Side-chain substitutions in a minibinder against an actinomycete metal-sensitive regulator

The binder covers two helices of a metal-sensitive transcriptional regulator from Actinomycetes, along with the loop that joins them. This surface mixes aliphatic side chains with serines and charged residues, and the 85-residue minibinder meets it mainly with its own first and second helices.

Target sequence: MTAPSVAGPAPGQRHEIVTRLHRAEGQVRGIAAMVEQDRSCIDVLTQLSAASSALRSVAVLLLEEHLRACVTDSPEHVPEATIEAVSEAISRLLHS

Starting binder: SRIEDAIRLLKHAAELIENQIKKGEKDYDSYVRLIELIVTLAFKLVGNPEDEERKKEILKALKEKDLEAAAKLIKEYIEELKKRQ

A model of the two together, with the target as the first chain:
Amino acid sequence: MTAPSVAGPAPGQRHEIVTRLHRAEGQVRGIAAMVEQDRSCIDVLTQLSAASSALRSVAVLLLEEHLRACVTDSPEHVPEATIEAVSEAISRLLHS
Amino acid sequence: SRIEDAIRLLKHAAELIENQIKKGEKDYDSYVRLIELIVTLAFKLVGNPEDEERKKEILKALKEKDLEAAAKLIKEYIEELKKRQ
Repeated sequence: MTAPSVAGPAPGQRHEIVTRLHRAEGQVRGIAAMVEQDRSCIDVLTQLSAASSALRSVAVLLLEEHLRACVTDSPEHVPEATIEAVSEAISRLLHS
Repeated sequence: SRIEDAIRLLKHAAELIENQIKKGEKDYDSYVRLIELIVTLAFKLVGNPEDEERKKEILKALKEKDLEAAAKLIKEYIEELKKRQ
């Protein structure tokens, strides 16, 4: 059976993920500028925390999209290696 | 096995819930949606229709933001699954 699957995220969701990554990229550039301008340590740490949170939000969104695909498939179509990779990714999210 | 995989996923769900309770993170809605999907996948792996009401209870607790109830229900189900093996 070779009918196209809808396994990947919707095009609009990919756009949202990329848009959020570009926003985080801008945040990181702003932080570099703050350091070059000798802004206070506390101000820089606050912005670093914000950038980290933005990236974590993207990671959650990516995992949500991947898991949604897994949920729509039967258990017979979800390979053991895929379940292991998902579990590992979730574990890494928990420790980030 | 499918049951072992389901237990591993449910343990991750409980850890995510406990982290939300402990840290009070601001991206709560994103984590709840992720946790709901993990729970749904785990119950699908178990594949037991008699567990459908248990799944609904966990998802309801998550939707109502009763994180302590959700974690308790998940942990109780994990123990039940271990006994079935």

All structures and changes in binding described here come from computation, not experiment. Each variant is compared with the parent sequence, meaning the best design up to that point.

L41I, in the binder's second helix, is predicted to diminish binding. The original leucine only grazes target L67, V71 and I83, and the variant yields no reliable bound structure. Isoleucine branches closer to the backbone and may fit less well, but the contacts cannot confirm this.

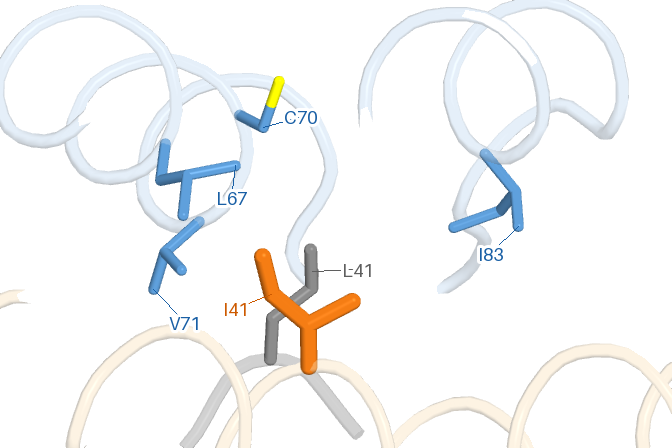
Binder L41I beside target L67, C70, V71 and I83, with the old side chain in gray, the new one in orange and target residues in blue. Here and below, any dashes link polar atoms that lie close in one sampled model; the discussion ignores those that don't recur across predictions.

E15L, in the first helix, is also predicted to diminish binding. The glutamate rests against target L94, so leucine might seem a natural partner. Yet the complex can no longer be modelled with confidence, which leaves the cause open.

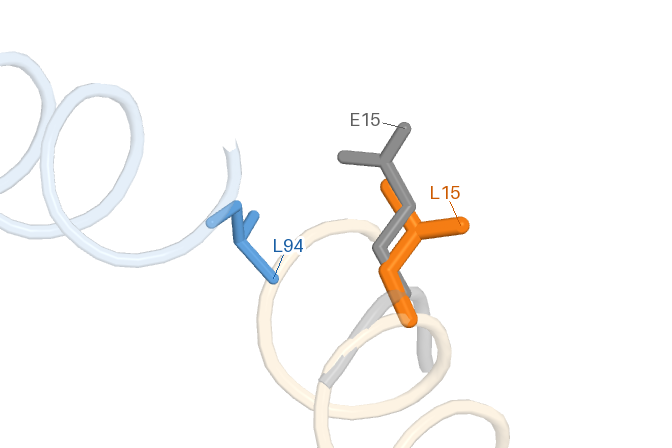
Binder E15L next to target L94.

With D5K, near the start of the first helix, the prediction is a boost in binding. The aspartate lies against target I83 but puts a negative charge close to target E80. Lysine keeps the I83 contact and forms a salt bridge with E80, so the likely benefit is repulsion turned into attraction. D5K enters the parent sequence.

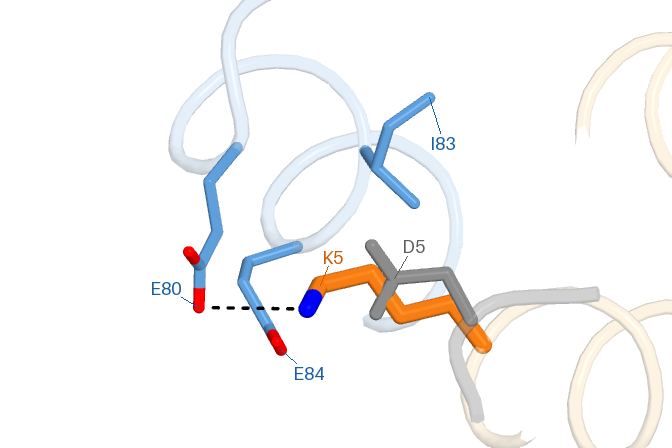
Binder D5K with target E80, I83 and E84.

K44E, in the second helix, is predicted to diminish binding. Lysine lies against target V71 and donates a hydrogen bond to its backbone. Glutamate cannot donate that bond and touches target P75 instead. Binder L34 and L41 also lose hydrophobic contacts, and a new salt bridge from binder R8 to target E80 apparently does not compensate.

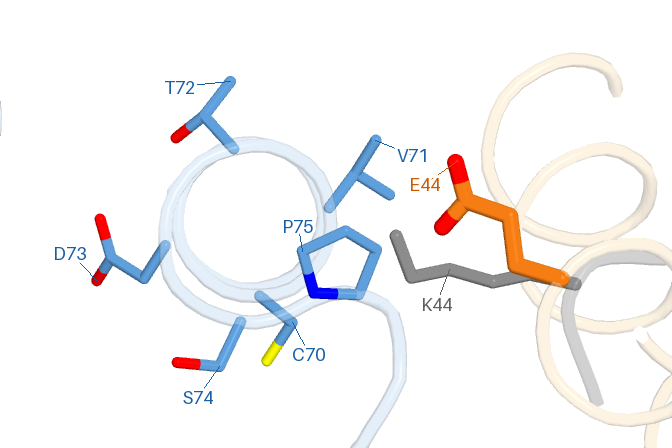
Binder K44E along the target stretch from C70 to P75.

Predicted binding diminishes with H12F, in the first helix. Histidine hydrogen-bonds to both the side chain and the backbone of target S87 while touching target I90 and L94. Phenylalanine keeps the packing and adds target S91, but makes neither bond, which suggests that filling the space is not enough.

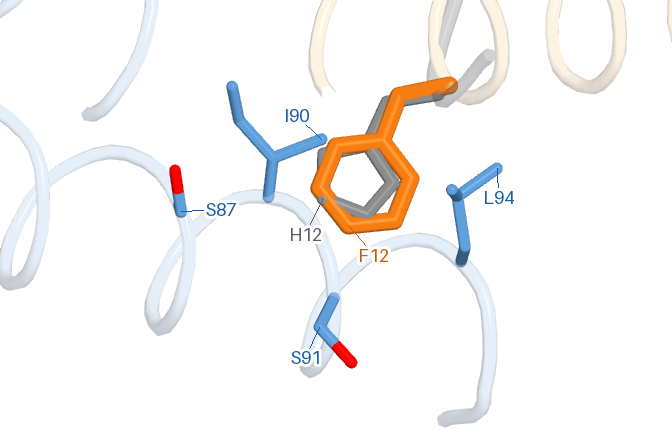
Binder H12F among target S87, I90, S91 and L94.

Together, R8K, N19L and Y31W are predicted to diminish binding. In the first helix, R8 has a salt bridge to target E84 and a hydrogen bond to target S87, whereas lysine merely brushes S87. Position 19 hardly reaches target L94 with either side chain. In the second helix, W31 keeps the tyrosine's contact with target V60 and adds target R56 and L93. Losing the arginine's bonds is a plausible cost, though no substitution is isolated.

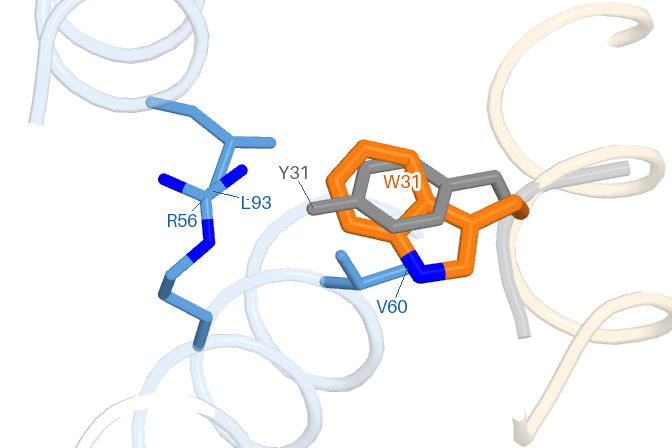
Binder Y31W, one of the combined substitutions, with target R56, V60 and L93.

L41M is predicted to diminish binding as well. In this parent sequence the leucine touches target I83, and methionine reaches target V71 too. Binder L37 also gains V71, while binder T40 and K44 lose their packing against it. Contact may simply be redistributed, with no clear explanation for the drop.

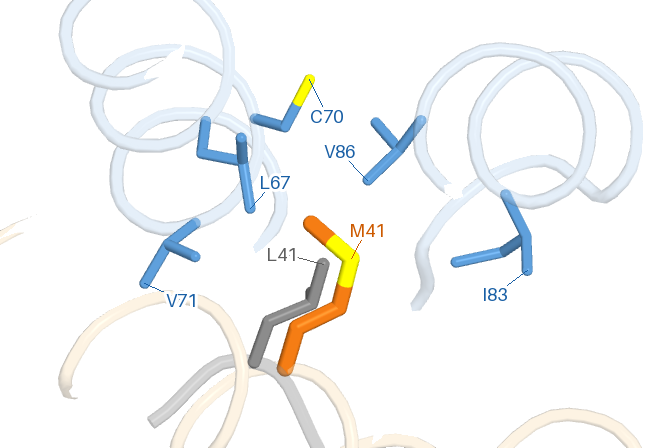
Binder L41M near target L67, C70, V71, I83 and V86.

H12A leads to diminished binding in the prediction. Alanine retains only the contact with target I90, giving up the hydrogen bonds to target S87 and the reach to target L94. Binder K5 also loses its salt bridge to target E80, which binder R8 takes over. As with phenylalanine, the missing bonds to the serine are a likely factor.

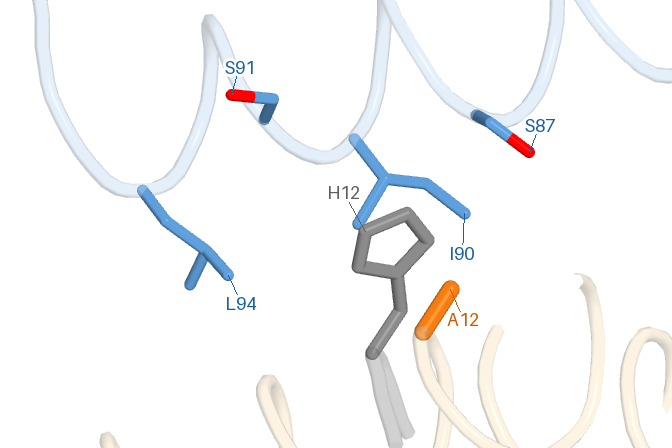
Binder H12A facing target S87, I90, S91 and L94.

The combination of K5L, R33K and L41W is predicted to diminish binding sharply. In the parent sequence, K5 pairs with target E80, R33 of the second helix pairs with target E64, and L41 touches target I83. The variant has no dependable binding pose. Leucine cannot form a salt bridge and tryptophan may crowd its site, but the blame cannot be apportioned.

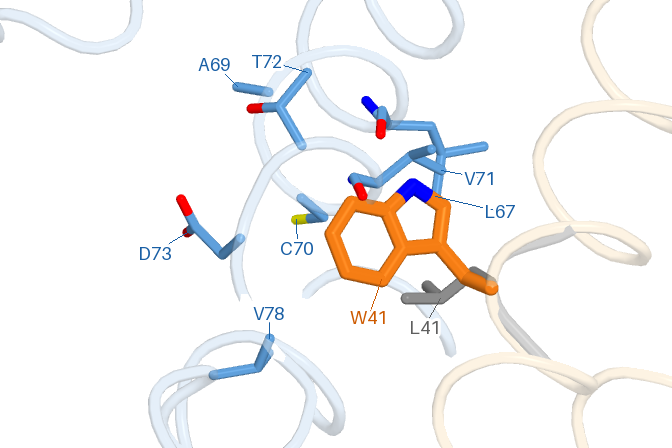
Binder L41W, with the variant laid onto the earlier design's pose, near target L67, C70, V71 and V78.

L37Y, in the second helix, is predicted to boost binding. Tyrosine touches the same target residues as leucine, E64, L67 and R68, and its broad ring with a polar tip may better suit this partly charged patch. Binder I38 gains target L67 and binder L41 gains target V78, although binder L34 leaves target V60. Binder R33 also no longer sits near the like charge of target R68. L37Y joins D5K in the parent sequence.

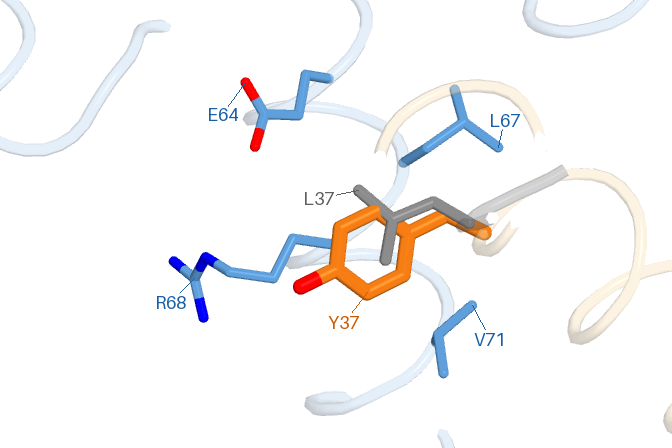
Binder L37Y against target E64, L67, R68 and V71.

L16Y, in the first helix, is predicted to diminish binding greatly. Both side chains rest on target L94, and the only contact lost is between binder L41 and target I83. The larger ring may disturb how the binder sits, but the contacts do not account for so large an effect.

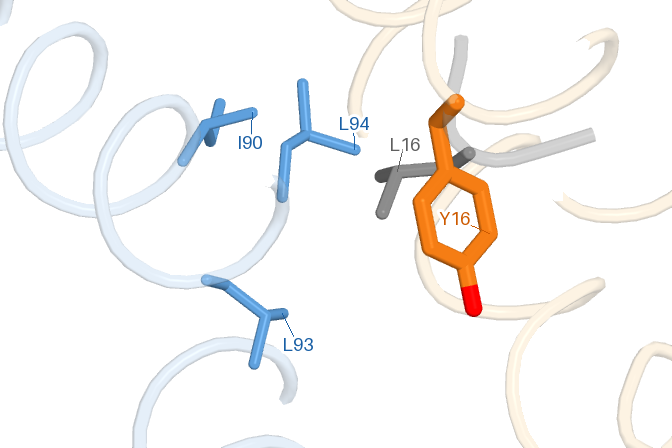
Binder L16Y near target I90, L93 and L94.

For Y37Q, the prediction is strongly diminished binding. Glutamine still touches target L67 and R68 but loses target E64. Despite some gains elsewhere, binder I38 comes away from L67, and binder H12 loses its bond to the backbone of target S87. Position 37 seems to need a substantial nonpolar surface, which leucine and tyrosine both offer.

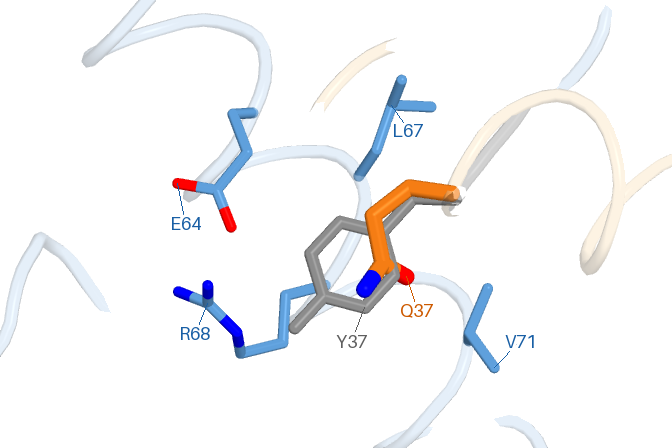
Binder Y37Q with target E64, L67, R68 and V71.

H12V is predicted to diminish binding by a wide margin. Like alanine, valine touches only target I90, losing the histidine's hydrogen bonds to target S87 and its packing on target S91 and L94. Branching next to the backbone is also less favorable in a helix, which could add to the cost.

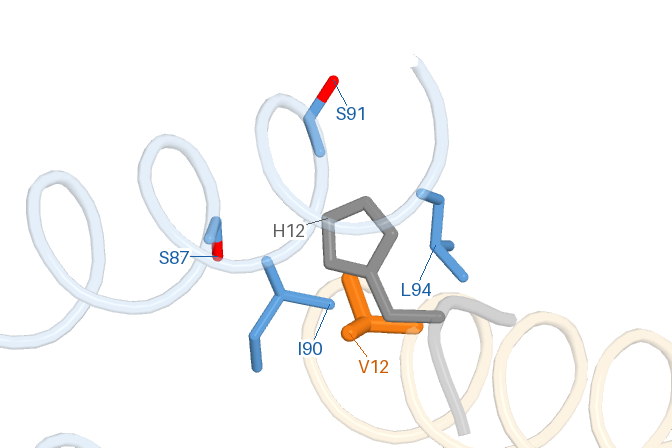
Binder H12V opposite target S87, I90, S91 and L94.

On its own, L41Y is predicted to diminish binding. Leucine now contacts target V78 and I83. Tyrosine keeps V78 and gains target L67, C70 and P75, but lets go of I83. The broader reach does not pay off here, perhaps because the ring fits awkwardly in these surroundings.

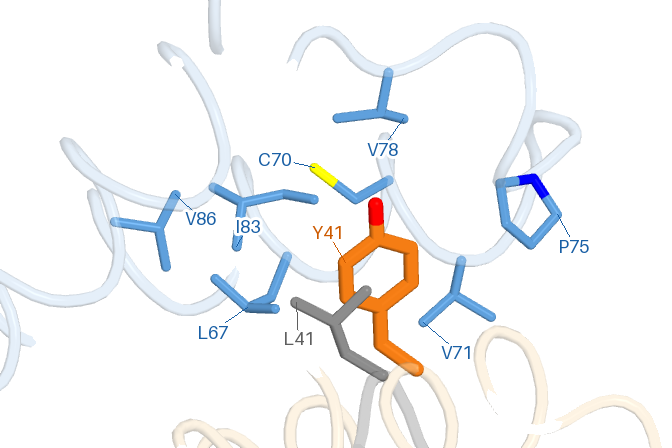
Binder L41Y amid target L67, C70, V71, P75, V78, I83 and V86.

Made at once, L16N, Y37I and K44A are predicted to diminish binding severely. They replace the leucine on target L94, the ring over target E64, L67 and R68, and a lysine that in this parent sequence bonds to the backbone of target P75. No trustworthy pose emerges, and any or all of these losses could be responsible.

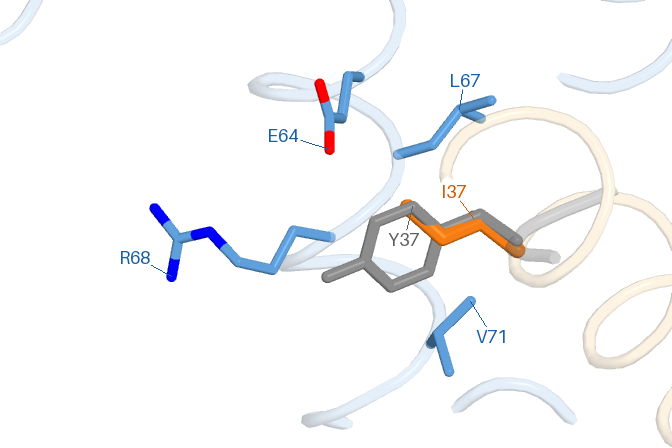
Binder Y37I, one of the combined substitutions, with target E64, L67, R68 and V71.

H12Q is predicted to boost binding. Glutamine preserves the histidine's hydrogen bonds to the side chain and backbone of target S87, which phenylalanine, alanine and valine cannot make. It also stays against target I90 and L94. It adds no new contact, so the gain may come from a flexible amide finding better bond geometry. H12Q is carried into the parent sequence.

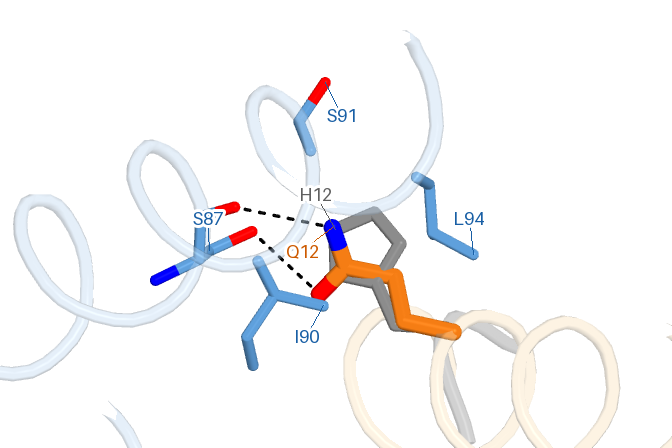
Binder H12Q alongside target S87, I90, S91 and L94.

S30V, L41Y and L45V, all in the second helix, are together predicted to boost binding. Serine 30 scarcely meets target V60, L61 and E64, while valine settles against them. Position 41 trades the leucine's target V78 and I83 for target C70, V71, V78 and V86, and V45 keeps L45's contact with I83. Binder R2 also picks up target H77 and the V78 backbone. Since L41Y alone is unfavorable in an earlier parent sequence, the smaller V45 may make room for the ring, or V30 may outweigh its cost. Neither idea is tested separately, and all three substitutions are kept.

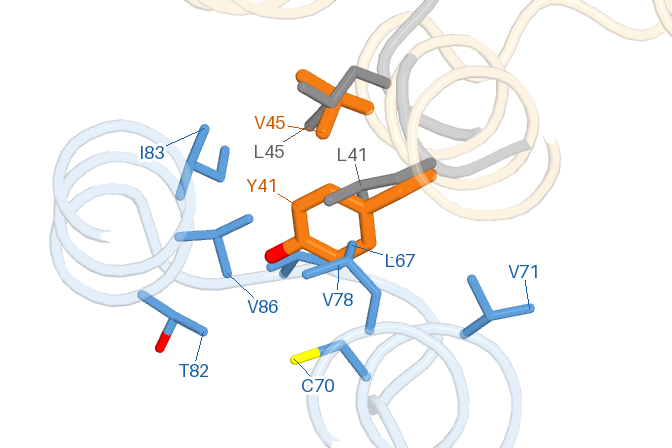
Binder L41Y and L45V with target L67, C70, V71, V78, T82, I83 and V86.

That variant is the best overall, carrying D5K, H12Q, S30V, L37Y, L41Y and L45V. It is predicted to bind far better than the starting design, and its interface is modelled with confidence.

Final binder: SRIEKAIRLLKQAAELIENQIKKGEKDYDVYVRLIEYIVTYAFKVVGNPEDEERKKEILKALKEKDLEAAAKLIKEYIEELKKRQ

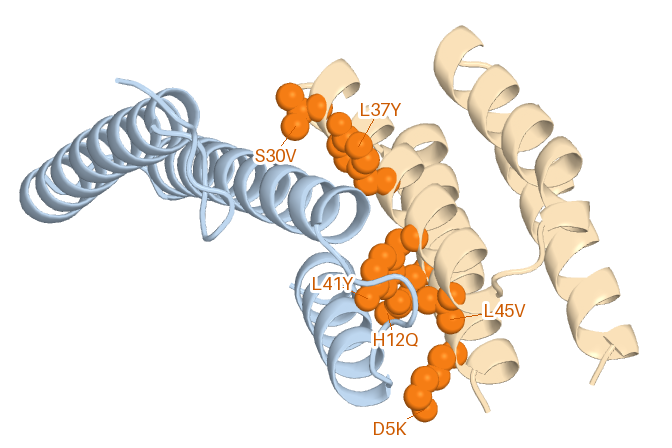
The final complex, with the target in pale blue, the binder in pale orange and the side chains that differ from the start as orange spheres.

On the binder's first helix, the predictions favor a positive charge at position 5, facing target E80 and E84, and a hydrogen-bonding side chain at 12 for target S87, with glutamine ahead of histidine. They support keeping E15 and L16 against target L94 and, less directly, R8 beside S87.

On the second helix, they favor tyrosine at 37 across target E64, L67 and R68, and lysine at 44 to bond with the backbone around target V71 and the following loop. Binder L34 and I38 supply hydrophobic packing around target L67, while R33 pairs with target E64. V30, Y41 and V45 are supported only as a set.

The predictions argue against acidic residues at binder positions 5 and 44, nonpolar ones at 12, leucine at 15, tyrosine at 16 and glutamine at 37. They also discourage changing L41 alone, since isoleucine, methionine and tyrosine each diminish computed binding, even where they touch more of the target.